The target is adenylate kinase from a flowering plant (Pentapetalae), an enzyme that interconverts adenine nucleotides. The site spans several helices and loops, and combines exposed hydrophobic side chains with charged ones, notably arginines. The binder is a nanobody (VHH).

Target sequence: MFTCLLIGGPGSGKGTQCAKIVETFGHVHLSAGELLRRELISNSECAAMILNTIKEGKIVPSEVTVKLIQKEMESIDNHKFLIDGFPRNEENRKAFEKIIRADPDVVLFFDCPEEEMVKRVLNRNEGRVDDNKETVKKRLEVFYASHLPVINYYSQKGKLYKIEAVGTEDEIFERVRPVFAAFEV

Starting nanobody: EVQLVESGGGLVQAGGSLRLSCAASGFNVSGYWMDWYRQAPGKQRVVVASISKDDKPLYSNSVKGRFTISRDNAKNTVYLQMNSLKPEDTAVYYCAALRDEDLGRIHLYWGQGTQVTVSS

Structure prediction before any mutation:
């Protein structure tokens, strides 16, 4: 089993690079957001709890998300995984270790200057109510505050690969490619 | 200001069809997971259909095969085509938008709902 965790703020280009990794190396993309929505639509007791959490603007309990990820990983024959949208904070990371009982093989961090991320978010033409310079900068501050402990933890374990996320999508992918090439053999 | 306005509800005989519309303003539906929820009298609101940014739909077992969610990005509108309607489908139907980029907080924006009544 191979697992890669993807970390990147809004506007970092993480989604585009994830698609390129899947196309090039054949990994299975696991989206925490999609898995949560599948549980919501199941109308389970867990779905009711998740919906109430979302309605209150609160973070879904980490154990719920990790168990959904684990269940999906166990159901798929191709065990080369890219995990997207998780972990987002220290609580997520601790739950992942407790439940999965294994370190990821790779943690990719898409490191993009704040000014470039702001530019990319504002230029996506998504029409979101909170998309101005001040609100995007605050979202980035929250992103770094929550993700930095996770980044530091995996850096200290020698699992973190920091990708300079500036330039064209293809230029960025050429920095990603070497990280995965060693695992194709 | 974000607004979602549902329309297309009404009274219909069992076995009939309705098409619900959800017109969005203040944001582009293309950037969101868009959902249809329903709340039957005396029951909790539940999700019945979702559509991803990549137009991948999800359906609850109670509506799978009968309901179709779709999106028209040019009109900034989400639809729910409801076929083979049953009395159990009687509910207020709500359109909702979910955004999960807010670092583990998922913002919901709700419409005011449209009533669907299915008579036997």
């Amino acid at each position: 089993m191979f697992t890669c965790l993807l970390i990147g703020g809004p506007g970092s280009g993480k989604g585009t690079q994830c698609a390129k990794i899947v196309e090039t190396f054949g990994h299975v993309h696991l989206s925490a957001g999609e898995l949560l929505r599948r549980e919501l639509i199941s109308n389970s007791e867990c779905a009711a709890m998740i919906l109430n959490t979302i309605k209150e603007g609160k973070i879904v309990p980490s154990e719920v998300t990790v168990k959904l990820i684990q269940k999906e990983m166990e159901s798929i024959d191709n065990h080369k995984f890219l995990i997207d949208g998780f972990p987002r904070n220290e609580e997520n990371r601790k739950a992942f270790e407790k439940i999965i009982r294994a370190d990821p093989d790779v943690v990719l961090f898409f490191d993009c200057p704040e000014e470039e991320m702001v530019k990319r978010v504002l230029n996506r033409n998504e029409g979101r109510v909170d998309d101005n310079k001040e609100t995007v900068k605050k979202r980035l501050e929250v992103f770094y505050a929550s993700h930095l402990p996770v980044i530091n933890y995996y850096s200290q374990k020698g699992k973190l690969y920091k990708i300079e996320a500036v330039g064209t999508e293809d230029e960025i992918f050429e920095r990603v490619r070497p990280v995965f090439a060693a695992f194709e053999v | 200001e974000v607004q979602l306005v549902e329309s297309g509800g009404g009274l219909v005989q069992a076995g009939g069809s309705l098409r619900l519309s959800c017109a969005a303003s203040g944001f582009n539906v293309s950037g969101y997971w868009m959902d249809w929820y329903r709340q039957a009298p005396g029951k909790q609101r539940v999700v019945v259909a979702s559509i991803s940014k990549d137009d991948k739909p999800l359906y609850s077992n109670s509506v799978k095969g009968r309901f179709t969610i779709s999106r028209d990005n040019a009109k900034n509108t989400v639809y729910l085509q409801m076929n083979s309607l049953k009395p159990e489908d009687t509910a207020v139907y709500y359109c909702a938008a979910l955004r999960d980029e807010d670092l583990g907080r998922i913002h919901l924006y709700w419409g005011q709902g449209t009533q669907v009544t299915v008579s036997s």

All structures and binding effects here are computed rather than measured, and may be mistaken. Residues are numbered sequentially along each chain, without an antibody numbering scheme. Every substitution is in the nanobody, and each mutant is made from and compared with the template, the best design so far.

The first mutant has threonine in place of Trp33, a CDR1 residue that lies against target Glu34 and Arg37. Predicted affinity increases, and this mutant becomes the template. Thr33 only grazes target Arg37, and binder Leu98 loses contact with it, but binder Ser50 now hydrogen-bonds to that arginine, and binder Asn28 to the backbone of target Gly127. The smaller side chain may let the arginine settle toward CDR2.

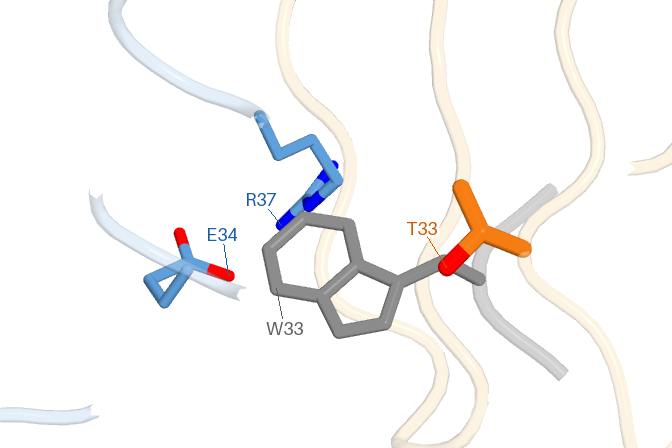
Threonine in place of Trp33 beside target Glu34 and Arg37, with the old side chain gray, the new one orange and target residues blue. Here and below, any dashes link polar atoms that lie close in one sampled model; the text goes by what most predictions agree on, which may be fewer bonds.

The second mutant combines isoleucine in place of Phe27 (CDR1), asparagine in place of Leu58 (CDR2), and threonine and asparagine in place of Ile106 and Leu108 (CDR3). Phe27 brushes target Val129, Leu58 rests on target Arg37, Arg38 and Ile41, and the CDR3 pair covers target Ile54. Predicted affinity decreases sharply. The nanobody cannot be placed reliably, so its contacts are unknown. Making hydrophobic contact residues polar is a plausible cause, though no single substitution can be blamed.

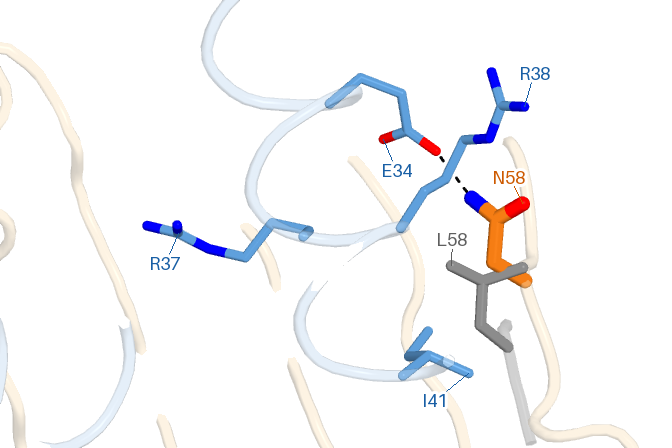
Asparagine in place of Leu58, with target Glu34, Arg37, Arg38 and Ile41.

Next comes glutamate in place of Asp100, a CDR3 residue salt-bridged to target Arg88. Computed affinity is essentially unchanged, and the template stays. The longer acid keeps the bridge, which suggests that some variation in reach is tolerated.

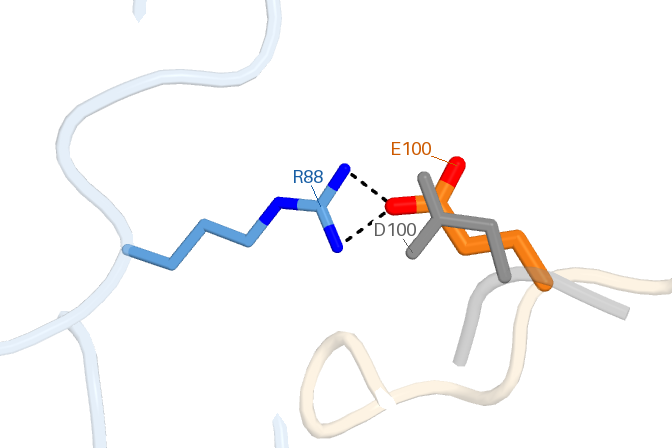
Glutamate in place of Asp100, with target Arg88.

The fourth mutant carries glutamine in place of Tyr32 (CDR1), tryptophan in place of Leu58, and tyrosine and isoleucine in place of Glu101 and Gly104 (CDR3). Tyr32 has no persistent partner, whereas Leu58 sits on target Arg37, Arg38 and Ile41. Glu101 skims target Arg88 and Arg128, and Gly104 target Lys58 to Val60. A large decrease in predicted affinity follows, and no dependable binding geometry emerges. Added bulk may crowd the interface, but the effects cannot be separated.

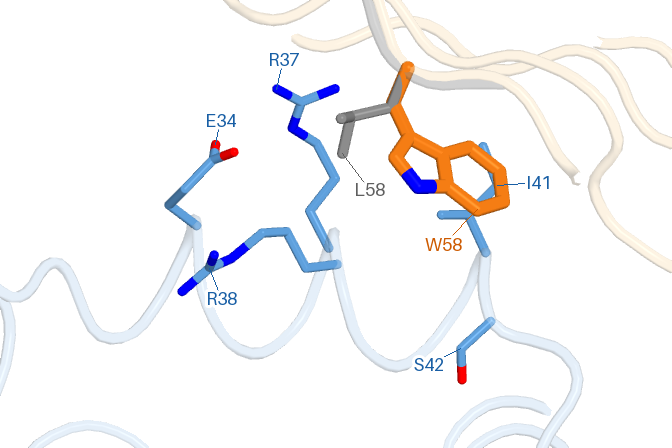
Tryptophan in place of Leu58, overlaid on the template's pose, with target Glu34, Arg37, Arg38, Ile41 and Ser42.

Aspartate in place of Asn28 alters the CDR1 side chain that hydrogen-bonds to the backbone of target Gly127. Modelled affinity holds steady, and the substitution is not kept. Asp28 gives up that bond and leans on target Val129, apparently an even exchange.

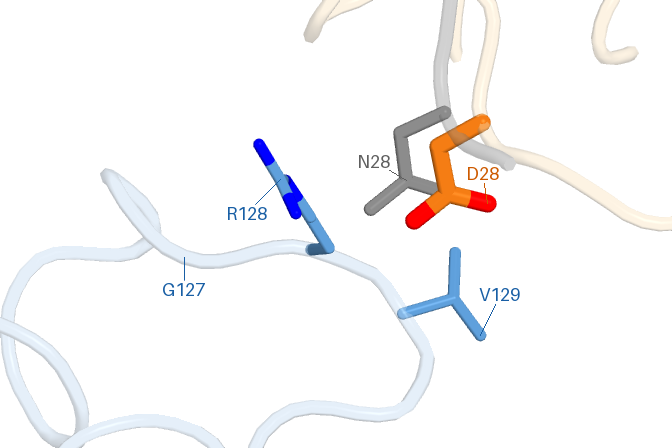
Aspartate in place of Asn28, with target Gly127, Arg128 and Val129.

The sixth mutant has tryptophan in place of both Ser52 (CDR2) and Arg99 (CDR3), glutamate in place of Lys56 (CDR2) and phenylalanine in place of Leu108. Ser52 lightly touches target Arg37, to which the Lys56 backbone hydrogen-bonds. Arg99 lies against the like-charged target Arg128, and Leu108 against target Ile54. Predicted affinity decreases greatly. Phe108 reaches target Leu51 as well as Ile54, but Trp52 adds little, and Glu56 and Trp99 find no lasting partner. The backbone bonds from binder positions 50 and 56 to target Arg37 disappear, which may account for part of the loss.

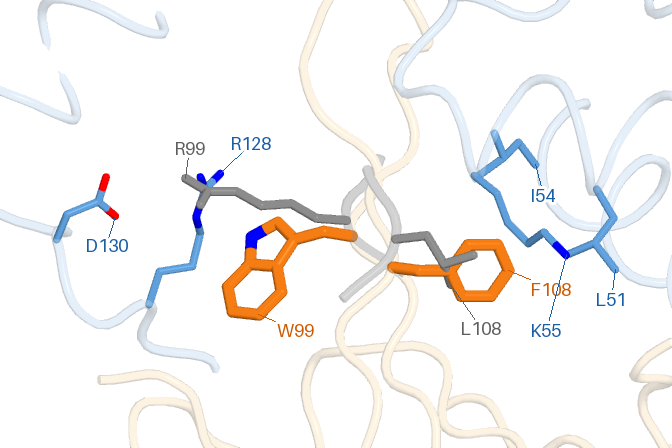
Tryptophan in place of Arg99 and phenylalanine in place of Leu108, with target Leu51, Ile54, Lys55, Arg128 and Asp130.

Histidine in place of Leu103 changes a CDR3 residue with no stable target contact in the template. Here computed affinity increases, and the substitution is carried forward. His103 rests on target Val142 and hydrogen-bonds through its backbone to target Asn89, while binder Asp102 gains a salt bridge to target Arg139 and contact with Phe143. A more polar residue may seat the loop better on this partly polar surface.

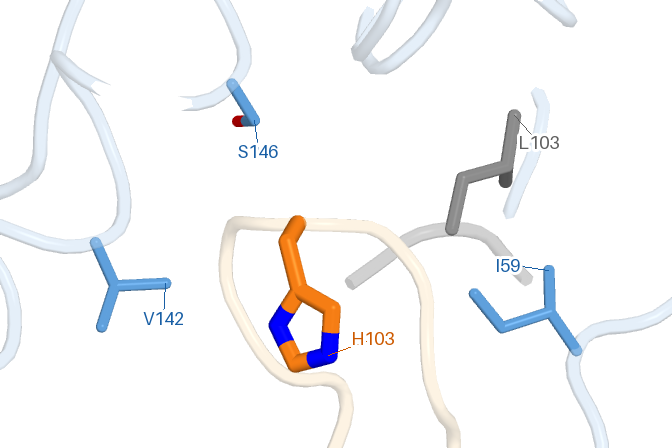
Histidine in place of Leu103, with the earlier binder overlaid on the new pose beside target Ile59, Val142 and Ser146.

The eighth mutant puts serine in place of Gly31, a CDR1 residue without a regular partner. There is no appreciable change in predicted affinity, so glycine stays. Ser31 meets target Glu126, a gain perhaps offset as CDR3 loses its contact with target Phe143 and its bond to Asn89.

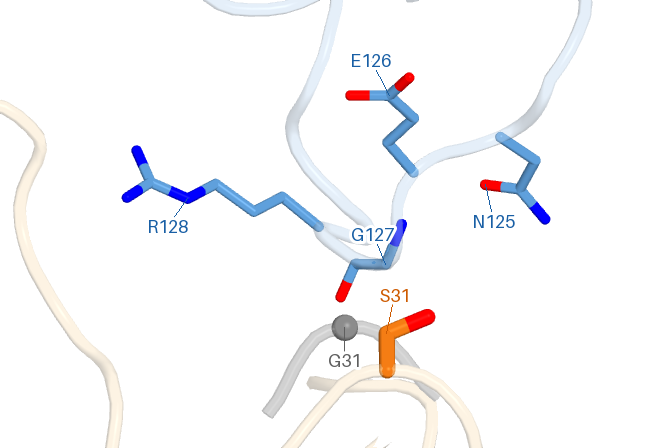
Serine in place of Gly31, with target Asn125, Glu126, Gly127 and Arg128.

Tryptophan in place of Thr33 restores the starting residue where threonine just reaches target Arg37. Predicted affinity is about the same, and the template keeps threonine. Trp33 again covers target Glu34 and Arg37, and that arginine trades binder Ser50 for a salt bridge with binder Asp100. The earlier advantage of threonine therefore seems to depend on the rest of the design.

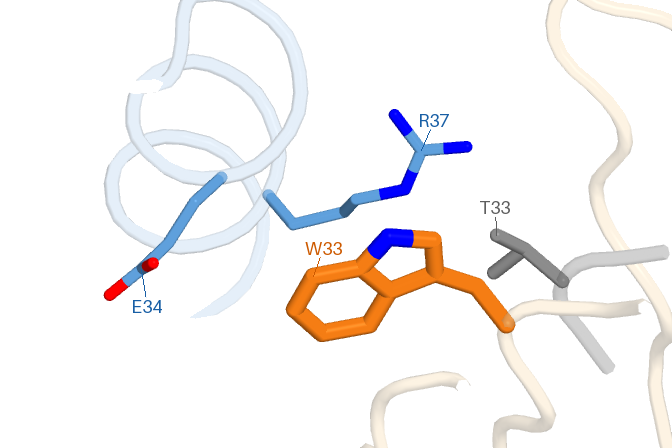
Tryptophan in place of Thr33, with target Glu34 and Arg37.

The tenth mutant brings together tyrosine in place of Asn28, glutamine in place of Ser30 (CDR1), phenylalanine in place of Leu58 and serine in place of His103. Beforehand, Asn28 grazes target Gly127, Ser30 has no steady partner, Leu58 spans target Arg37, Arg38 and Ile41, and His103 engages target Asn89 and Val142. Modelled affinity decreases steeply. The nanobody shifts, with Tyr28 on target Asp130, Gln30 on target Val129, and the Ser103 backbone bonded to target Asn89 and Ser146. Phe58 retains only target Ile41, and binder Val47 leaves target Leu40, so poorer packing on that helix may outweigh the gains.

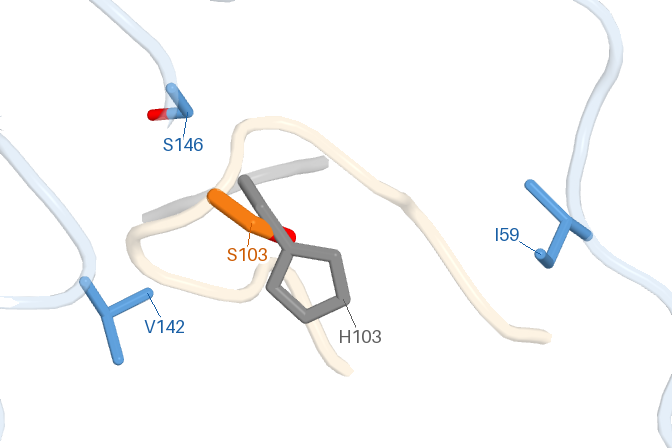
Serine in place of His103, with target Ile59, Val142 and Ser146.

The eleventh mutant brings together isoleucine in place of both Pro57 (CDR2) and Leu108, glutamate in place of Arg99 and threonine in place of His103. Pro57 skims target Arg37, Arg99 now has no steady partner, His103 engages target Asn89 and Val142, and Leu108 covers target Ile54. Predicted affinity increases, and all four substitutions enter the template. Ile57 and Ile108 keep their predecessors' contacts, Thr103 touches its surroundings only lightly, and Glu99 brushes target Arg128. In CDR1, Gly26 and Asn28 gain hydrogen bonds to the backbone of target Val129 and Asn125, respectively. Reversing the charge at position 99 may ease the approach to this arginine-bearing loop, although its effect is not isolated.

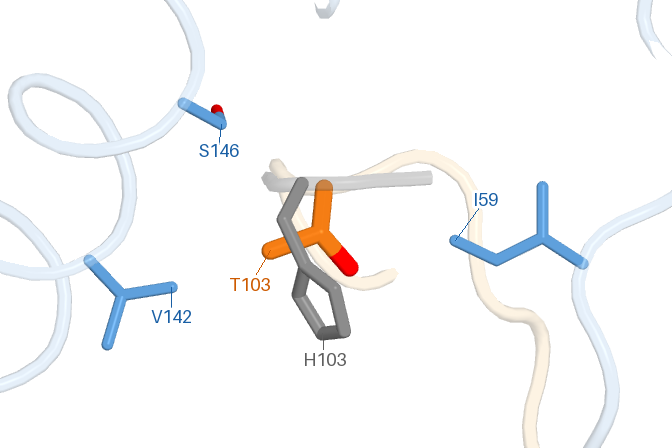
Threonine in place of His103, with target Ile59, Val142 and Ser146.

Asparagine in place of Arg105 shortens a CDR3 side chain that lies on target Gly57 and hydrogen-bonds to its backbone. The result is a decrease in computed affinity. Asn105 contacts target Ile59 instead, probably being too short to preserve the bond, and CDR1 loses contacts with target Arg37, Asn125 and Glu126.

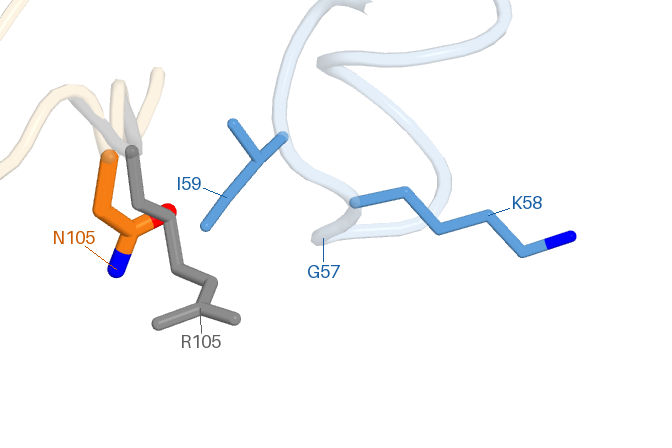
Asparagine in place of Arg105, with target Gly57, Lys58 and Ile59.

The thirteenth mutant has aspartate in place of Glu101, whose backbone hydrogen-bonds to target Arg88. Predicted affinity hardly moves, and glutamate is retained. Asp101 lacks that bond and only grazes target Val142, while binder Thr103 settles against target Ser146, possibly compensating.

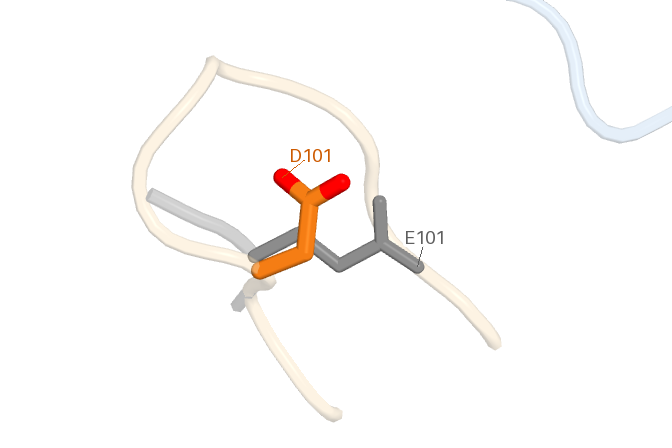
Aspartate in place of Glu101, with no target residue near enough to be drawn.

The fourteenth mutant has isoleucine in place of Thr33, arginine in place of Glu99, and leucine in place of both Ile106 and Ile108. In this template Thr33 rests on target Arg37, Glu99 brushes target Arg128, and both isoleucines cover target Ile54. Affinity is predicted to decrease. Ile33 and the leucines keep the same partners, but Arg99 brings a positive charge against target Arg128, and CDR1 loses its bonds to target Asn125 and Val129. This is consistent with charge repulsion, though the other substitutions could contribute.

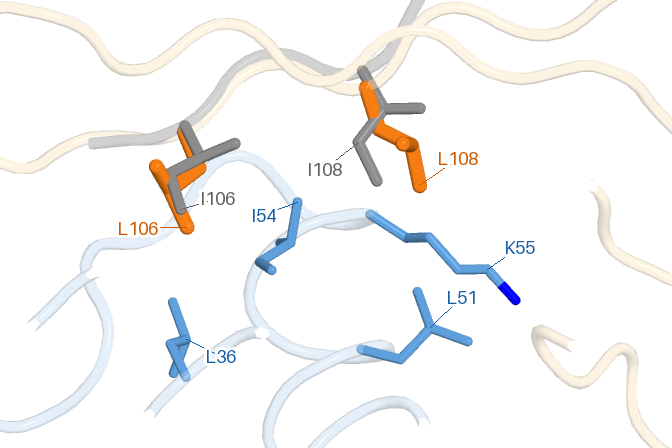
Leucine in place of Ile106 and Ile108, with target Leu36, Leu51, Ile54 and Lys55.

Glycine in place of Asp102 removes a CDR3 side chain that lies against target Phe143. Modelled affinity remains level, and the template stands. Gly102 makes only glancing contacts, and binder Glu101 loses its bond to target Arg88. Added flexibility may make up the difference, as binder Thr103 meets target Val142 and Ser146, and binder Gly104 pairs backbone to backbone with target Val60.

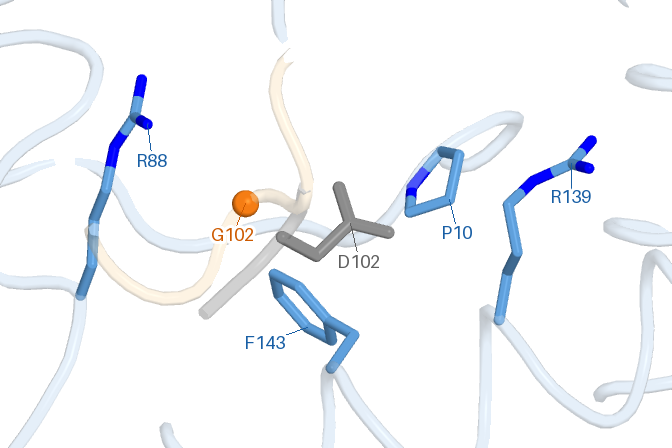
Glycine in place of Asp102, with target Pro10, Arg88, Arg139 and Phe143.

Glutamine in place of Ser50 lengthens a CDR2 side chain that hydrogen-bonds to target Arg37. Predicted affinity decreases sharply. Gln50 still bonds to the arginine, but binder Ser52, Lys56 and Leu58 all lose their hold on it. The larger residue probably displaces it from these neighbours, a cost that a new salt bridge between binder Lys56 and target Glu34 does not appear to repay.

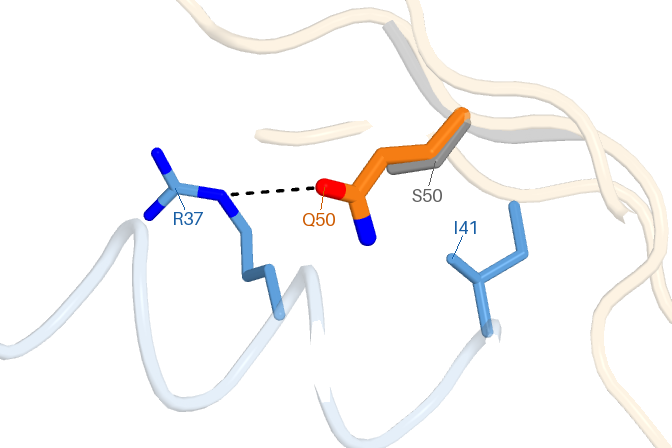
Glutamine in place of Ser50, with target Arg37 and Ile41.

The best design overall is the eleventh mutant, with a large increase in predicted affinity over the start and a confidently modelled interface. It differs from the start by carrying Thr33, Ile57, Glu99, Thr103 and Ile108.

Final nanobody: EVQLVESGGGLVQAGGSLRLSCAASGFNVSGYTMDWYRQAPGKQRVVVASISKDDKILYSNSVKGRFTISRDNAKNTVYLQMNSLKPEDTAVYYCAALEDEDTGRIHIYWGQGTQVTVSS

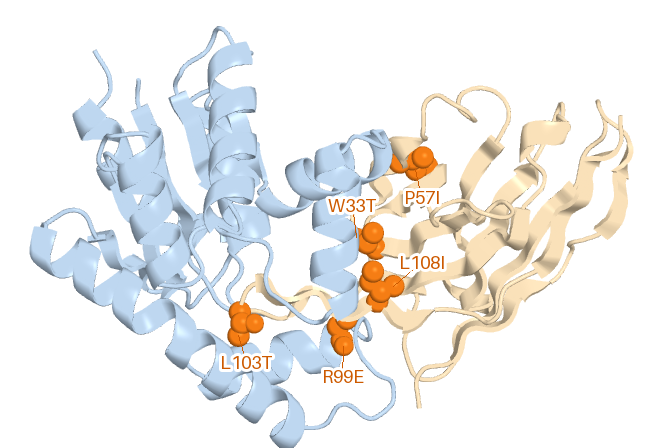
The final complex, with the target pale blue, the binder pale orange and side chains that differ from the start as orange spheres.

The predictions favor a binder that surrounds target Arg37 without crowding it, using a small hydrogen-bonding residue at position 50, supported by Ser52, the Lys56 backbone and Leu58. Threonine suits position 33, although tryptophan can match it. Hydrophobic target surfaces are best met in kind, with binder Leu58 and framework Val47 around target Ile41, framework Tyr37 on target Leu51, and aliphatic residues at positions 106 and 108 on target Ile54. Elsewhere in CDR3, the models favor an acid at 100 for target Arg88, arginine at 105 for the backbone of target Gly57 and, more tentatively, histidine or threonine at 103. An acid at 99 accompanies closer hydrogen bonding between CDR1 and the target loop from Asn125 to Val129.

The predictions argue most directly against lengthening binder Ser50 or shortening binder Arg105. On the weaker evidence of combined substitutions, they also disfavor a positive charge beside target Arg128, polar residues over target Ile54, and polar or aromatic replacements for binder Leu58.